Biochemist: The target is bacterial dihydrolipoyl dehydrogenase: MDYRLLMSVVFSDPQAAVVGLTEQEAKARNIPVIAAGYPFNDHESMIMDVRDGFVKLLADPRTGEILGGCCVGPHGGELIHEVTVAMAKRMTVAEFAATPHYHPTLAEIWTYPAEELAERVAG

The starting design is a minibinder of 94 residues: SSIFDIIDDVIDELKELADEDEDDDGEDSEIIKFQLSNIFEILDDYFKYMKDRFSKKKRKRAKKVLKRLLKLTKKLGLKNHEKNAKKLIKIMSN

Backbone model:
């Protein structure tokens, strides 16, 4: 098994799902990361009547490669899988954000932290 | 089961492991530290993004879990986790 892609899902209310590196693991291992998150209760998630939870991405500050992700929210175990797929191909946050996400869907929430991190890597 | 109910169950498991570790020198301590780190990372993020939208009932539930975490971290001498629990309790009290 490629432990870089290890997922954990807890089917609580809201669900909690994680893939790859967490910020605490990165700190403990002295791995530089940048992280950004976004809450579900913004405009698009309110159209879908989702009000609880957030998503977060971790990326390499130099390359923008996605190193981990977290979703706390409805369908978190489903939503985390697109991050896992992106990580399997070693996609960057810029590539991930540029990939079409349909509006309105819960999955489009991932574009917000990806865009933020892509700007931080470019700057 | 709510995410706080799941965390309560994990706290119970960690308390049992901590009591057994009085005879075992290190492996249970590392497992406990790891699980607490995971719990606090999730709670830090959840509160960072959602605390202003918690109902009064959810805030009360969150504080109850945090007080249990604080007690456990004090018992175990885990200063960094103790500090984080105190921070989060203060956030939920405001």
């Amino acid at each position: 098994m490629d432990y870089r892609l290890l997922m954990s899902v807890v089917f609580s209310d809201p669900q909690a799902a994680v893939v790859g590196l967490t910020e605490q693991e990165a700190k403990a291992r002295n791995i530089p990361v940048i992280a950004a998150g976004y809450p579900f209760n913004d405009h698009e998630s309110m159209i879908m009547d989702v009000r609880d939870g957030f998503v977060k991405l971790l990326a390499d500050p130099r390359t923008g490669e996605i190193l981990g992700g977290c979703c706390v929210g409805p369908h978190g175990g489903e939503l985390i899988h697109e991050v896992t797929v992106a990580m399997a191909k070693r996609m960057t946050v810029a590539e991930f954000a540029a990939t079409p996400h349909y509006h309105p869907t819960l999955a489009e929430i991932w574009t917000y932290p990806a865009e933020e991190l892509a700007e931080r890597v470019a700057g | 089961s709510s995410i706080f109910d799941i965390i309560d169950d994990v706290i119970d498991e960690l308390k049992e492991l901590a009591d057994e570790d009085e005879d075992d020198d290190g492996e249970d301590s590392e497992i406990i530290k790891f699980q607490l780190s995971n719990i606090f990372e999730i709670l830090d993020d959840y509160f960072k993004y959602m605390k202003d939208r918690f109902s009064k009932k959810k805030r009360k539930r969150a504080k109850k879990v945090l007080k249990r975490l604080l007690k456990l971290t004090k018992k175990l001498g885990l200063k960094n986790h103790e500090k984080n629990a105190k921070k989060l309790i203060k956030i939920m009290s405001n």

How does it sit on the target?

Structural biologist: The structures here are computed, so every effect on binding is a prediction rather than a measurement. The binder leans mainly on helix 2, where E41 and D45 form salt bridges with target K56, close to the like-charged target E23. Binder Y46 and Y49 lie against target F54, with Y46 also hydrogen bonding to target D52. At the binder's N terminus, S1 and I3 pair with the backbone of target D13, while binder R53 and K58 form salt bridges with target D42 and D52, respectively.

Biochemist: What do S2D and N80F do to the binder?

Structural biologist: Predicted binding is about the same, so the starting design remains the current lead. Binder position 2 only grazes target D13 either way. The new F80 in helix 4 rests against target Q24 and K27, where asparagine has no lasting contact, but the design shows no net benefit.

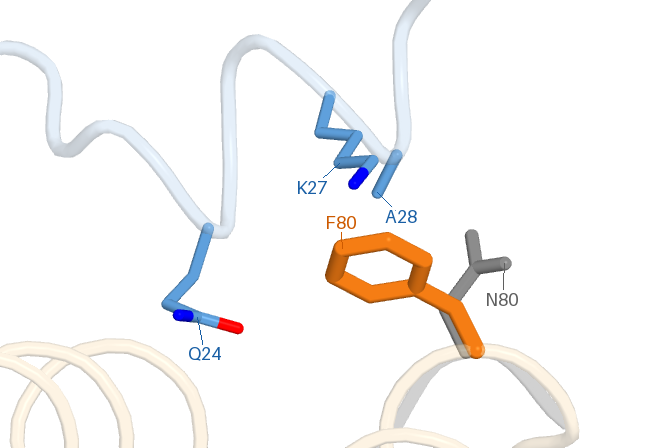
N80F beside target Q24, K27 and A28, with the old side chain gray, the new one orange and target residues blue. Dashes in these pictures mark polar contacts in a single prediction; the text goes by what most predictions agree on, which may be fewer bonds.

Biochemist: What about S2A, I3V and K58S?

Structural biologist: Again, the modelled interface holds level. Binder position 3 leaves target D13 and P14, and S58 cannot keep lysine's salt bridge to target D52. Binder S1 and A2 now hydrogen bond to that aspartate, which may compensate.

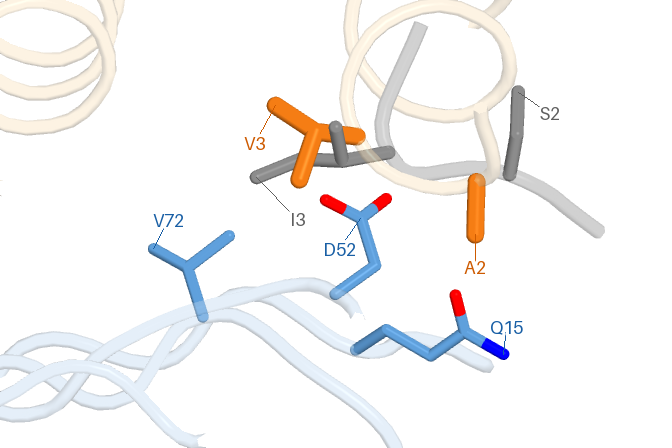
I3V and S2A near target Q15, D52 and V72, with the old binder laid onto the new pose.

Biochemist: How does I3E with D45L fare?

Structural biologist: It is predicted to bind more weakly. No reliable placement emerges, so the new contacts are unknown. Plausibly, a charge is unwelcome where binder I3 meets the nonpolar target P14, and leucine cannot pair with target K56, but the two effects cannot be separated.

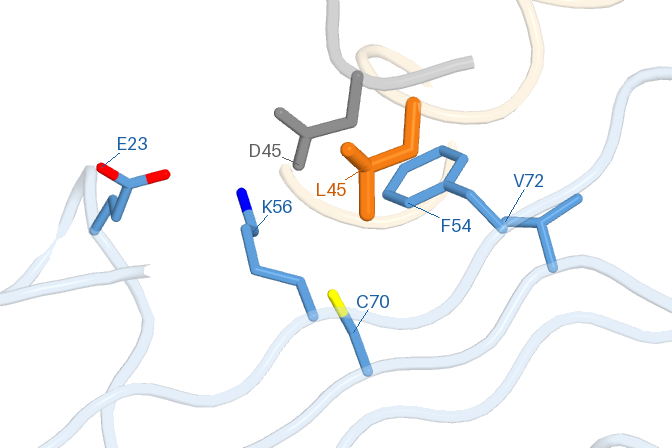
D45L among target E23, F54, K56, C70 and V72.

Biochemist: And I3V, F34N and Y49V together?

Structural biologist: That is a predicted loss, and the binder's position is uncertain. In the current lead, binder F34 only brushes target E25, whereas Y49 lies against target G37, P39 and F54. Valine may be too short to replace that ring, though any of the changes could contribute.

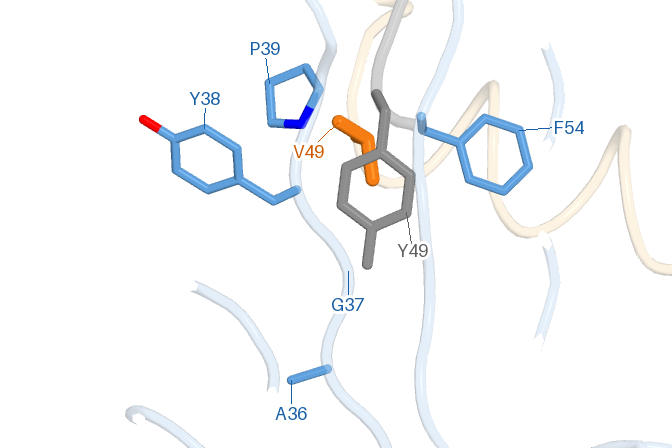
Y49V beside target A36, G37, Y38, P39 and F54.

Biochemist: What happens with N38T, D45M and Y49M?

Structural biologist: The modelled interface deteriorates, with no trustworthy arrangement to inspect. Binder N38 has no regular partner to lose. Methionine, however, can reproduce neither the D45 salt bridge to target K56 nor the Y49 hydrogen bond to the backbone of target G37, which may matter.

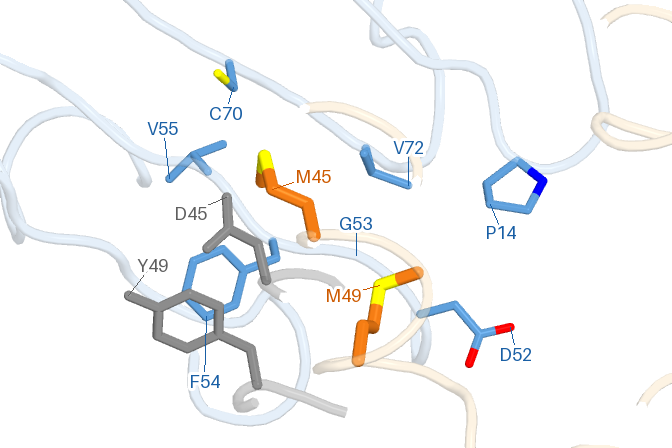
D45M and Y49M with target P14, D52, F54, C70 and V72.

Biochemist: What does I3V do alone?

Structural biologist: It leaves predicted binding essentially unchanged, and is not kept. Binder position 3 trades target D13 and P14 for a backbone hydrogen bond to target D52 and contact with target V72. The N terminus seems able to settle in more than one way.

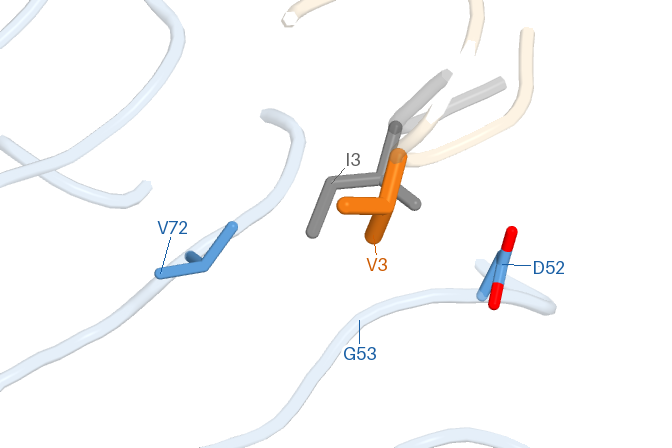
I3V near target D52, G53 and V72, with the old binder laid onto the new pose.

Biochemist: How about G26D with F40I?

Structural biologist: This is a large predicted gain, and the design becomes the current lead. The contacts do not explain it. Binder position 26, in a loop, has no lasting target contact before or after, and position 40 merely gives up a glancing touch on target Q24.

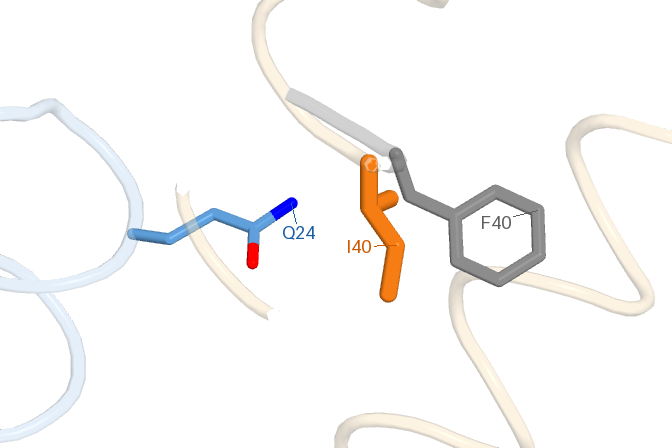
F40I beside target Q24.

Biochemist: What if I40F restores the phenylalanine while D26 stays?

Structural biologist: That is predicted to weaken binding greatly, so I40 is carried forward. Binder F40 skims target Q24 again, and Y46 adds contact with target P14. The reversal isolates position 40 as important. Isoleucine might help helix 2 sit better, but that is an inference.

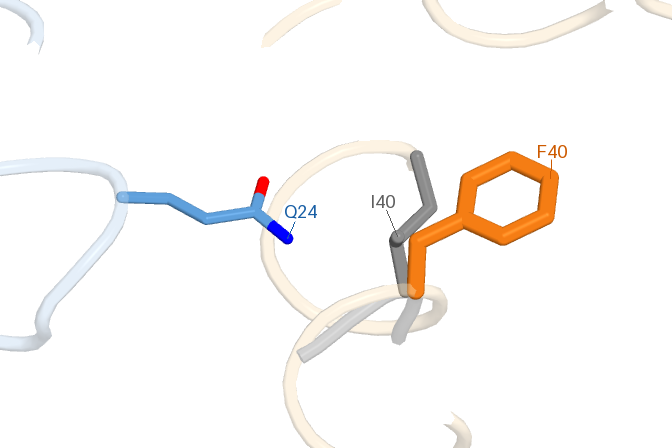
I40F beside target Q24.

Biochemist: What comes of Y46A and M50I?

Structural biologist: The modelled interface deteriorates sharply. Binder Y46 hydrogen bonds to target D52 and lies against F54, which alanine hardly reaches. Binder position 50 moves from target D52 and G53 to P39 and F54. The whole binder shifts, losing its backbone pairing with target D13. The tyrosine may be an anchor, although M50I could share the blame.

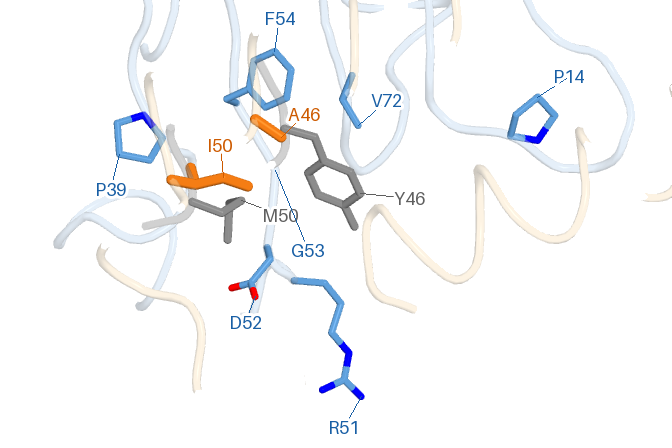
M50I and Y46A with target P39, D52, G53 and F54.

Biochemist: And I6M, N38Y and E41G?

Structural biologist: They bring a large predicted loss. Binder M6 keeps target V10 and adds S12, and binder Y38 settles against target V18. But G41 forfeits glutamate's salt bridge to target K56 and its hydrogen bonds to the backbone of target E23 and Q24. Those polar losses probably outweigh the added packing, though E41G is not isolated.

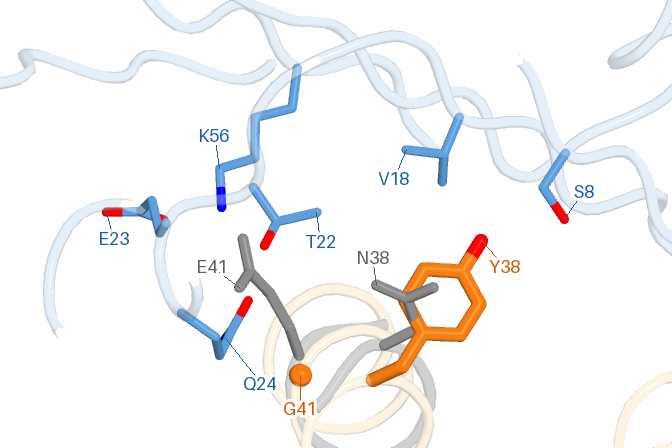
E41G and N38Y with target V18, T22, E23, Q24 and K56.

Biochemist: What does L72I do?

Structural biologist: It is predicted to diminish binding greatly. Neither residue at this helix 3 position makes lasting contact with the target, and the loss of binder R53's hydrogen bond to the backbone of target F40 hardly explains so much. Isoleucine branches close to the backbone and might disturb the binder's own fold.

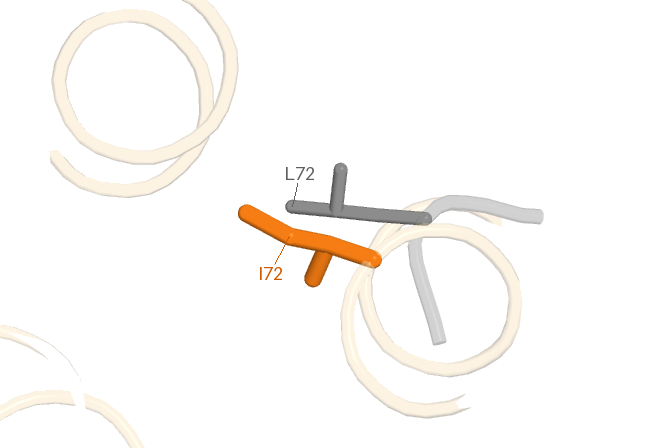
L72I, with no target residue close enough to be drawn.

Biochemist: And I31L?

Structural biologist: The modelled interface improves, making this the current lead. Binder position 31 has no persistent target partner with either residue. Further along helix 2, Y49 gains contact with target A36 and K56 while losing its hydrogen bond to target G37. Leucine generally suits helices better, so the benefit may be indirect.

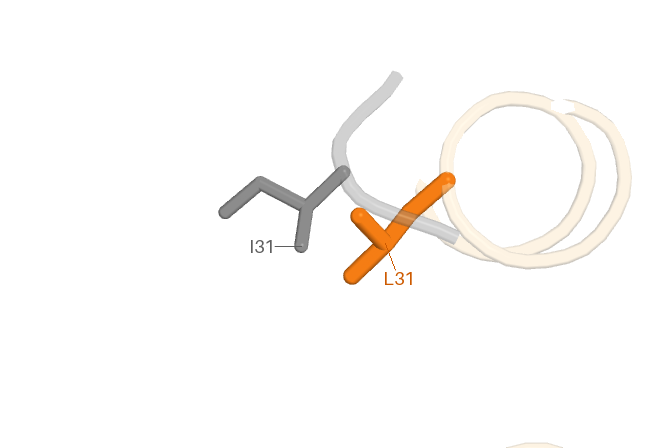
I31L, with no target residue near enough to appear.

Biochemist: How does F34I compare?

Structural biologist: Predicted binding stays about level, so binder F34 remains. Isoleucine exchanges the ring's contact with target E25 for target Y3 and L6, and binder Y49 recovers its hydrogen bond to target G37. The two arrangements appear comparable.

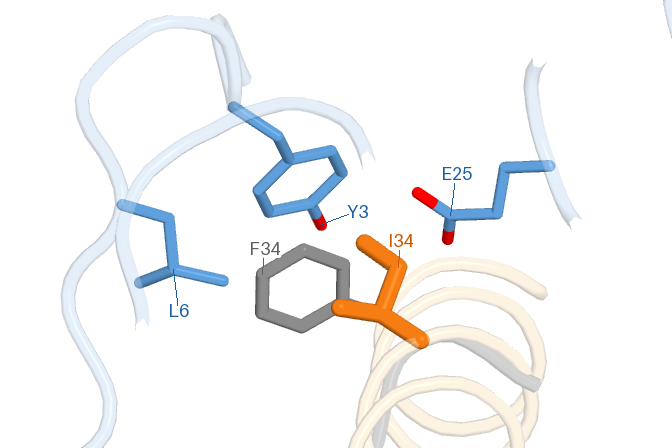
F34I near target Y3, L6 and E25, with the old binder laid onto the new pose.

Biochemist: What about S2D, D26G and D45G?

Structural biologist: That design is predicted to bind more tightly and becomes the current lead, with all three changes. Binder position 2 still grazes target S12 and D13, and position 26 still has no regular partner. G45 gives up the salt bridge to target K56 and only brushes F54, but it also removes a negative charge beside target E23. Elsewhere, binder Q35 gains a hydrogen bond to target S8 and binder I3 reaches target V72, while binder E41 lets go of target Q24. Less repulsion or a closer fit could be responsible, but this design alone cannot assign credit.

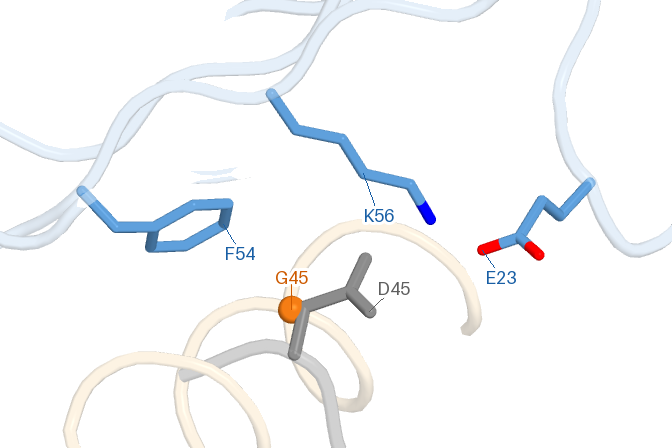
D45G beside target E23, F54 and K56.

Biochemist: What follows from I3E with Y49I?

Structural biologist: Binding is predicted to weaken greatly, and no dependable placement remains. In the current lead, I3 nestles against target S12, P14 and V72, and Y49 spans target A36, G37, F54 and K56. A charge may suit the first patch poorly, and isoleucine may cover too little of the second.

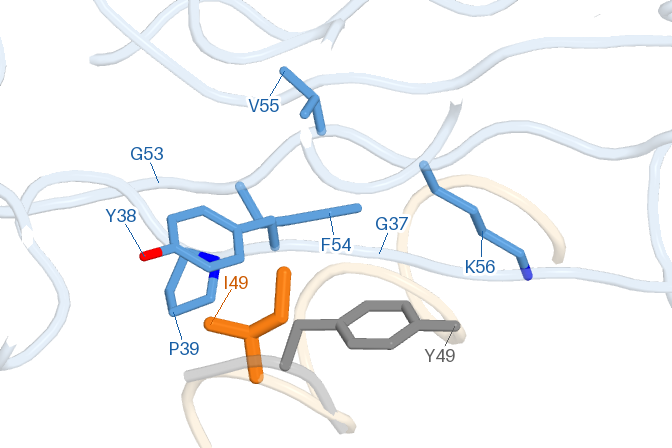
Y49I near target G37, P39, F54 and K56, with the variant laid onto the earlier design's pose.

Biochemist: And Y46W?

Structural biologist: There is no clear predicted gain or loss, and binder Y46 stays. Tryptophan keeps the hydrogen bond to target D52 and the contacts with target F54 and V72, adding P14. Either aromatic side chain can donate a hydrogen bond, which may be why both fit.

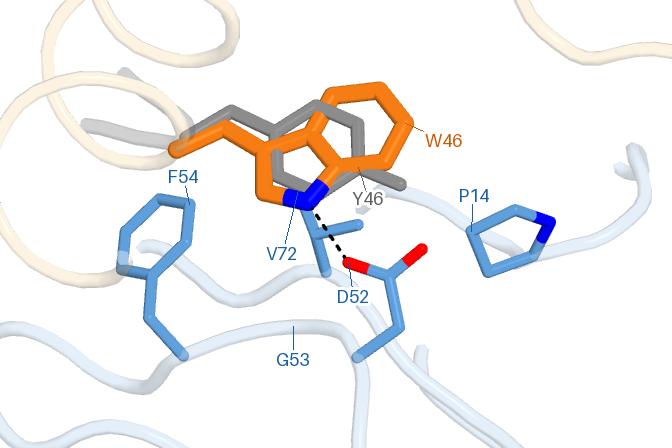
Y46W among target P14, D52, G53, F54 and V72.

Biochemist: What does G45Y do?

Structural biologist: The design is predicted to bind far more weakly. Binder G45 only just meets target F54, and with tyrosine the binder cannot be placed reliably. A likely reading is that there is too little room for a ring.

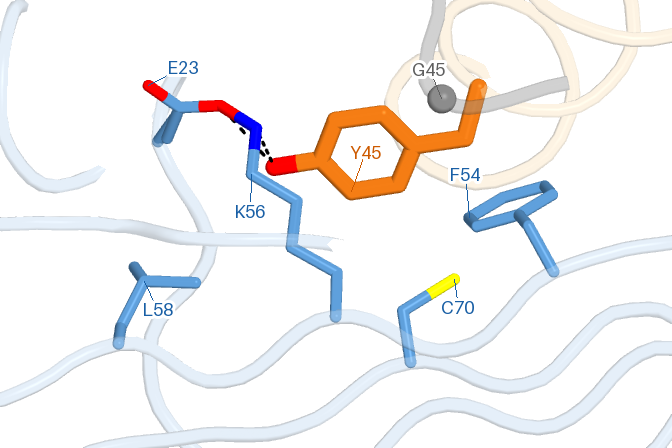
G45Y with target E23, F54, K56, L58 and C70.

Biochemist: And G45D?

Structural biologist: That is a predicted loss, though a smaller one than with tyrosine. Binder D45 regains the salt bridge to target K56 and contact with F54, but again sits near the negative target E23. Binder E41 loses target C70, and binder Y49 loses target A36. This isolates glycine as preferable to aspartate, and suggests that crowding or repulsion costs more than the salt bridge returns.

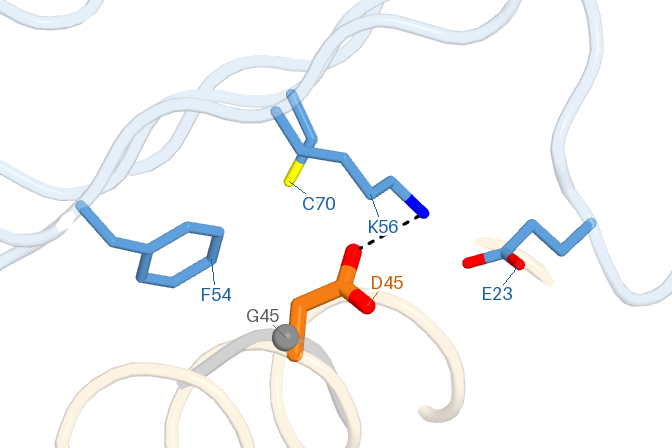
G45D beside target E23, F54, K56 and C70.

Biochemist: Which design is best overall?

Structural biologist: The one carrying S2D, I31L, F40I and D45G, which has a confidently modelled interface and is predicted to bind far more tightly than the start: SDIFDIIDDVIDELKELADEDEDDDGEDSELIKFQLSNIIEILDGYFKYMKDRFSKKKRKRAKKVLKRLLKLTKKLGLKNHEKNAKKLIKIMSN

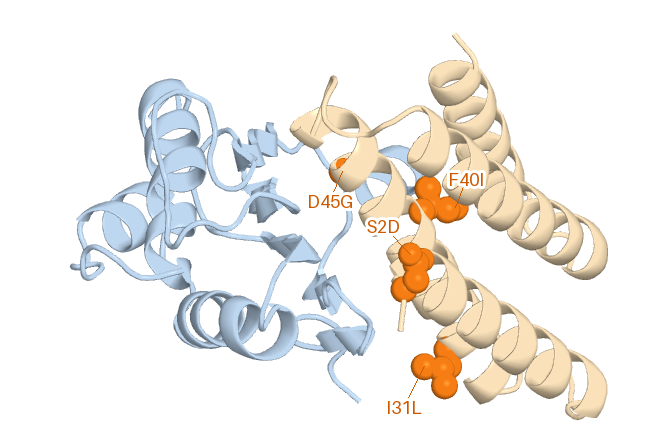
The whole final complex, with the target pale blue, the binder pale orange and side chains that differ from the start as orange spheres.

Biochemist: So what does this target want from a binder?

Structural biologist: The predictions favor a helix lying close against target F54 and K56. On that helix, they favor glycine at binder position 45 over aspartate or tyrosine, isoleucine at 40 over phenylalanine, and leucine at 31 over isoleucine. Single changes support each of these preferences.

They also favor keeping an acid at binder position 41 for target K56 and the E23 backbone, an aromatic hydrogen bond donor at 46 for target D52 and F54, tyrosine at 49 across target A36, G37 and F54, and a nonpolar residue at 3 near target P14 or V72. That advice is less certain, because the losses at those positions come from combined changes.

The things to avoid are bulk or negative charge at binder position 45 and, probably, an acid at 3 or the removal of either aromatic ring at 46 or 49. Residues away from the interface also deserve care, since the predictions strongly favor leucine over isoleucine at binder position 72. Added contacts alone, as at binder position 80, need not bring a predicted gain.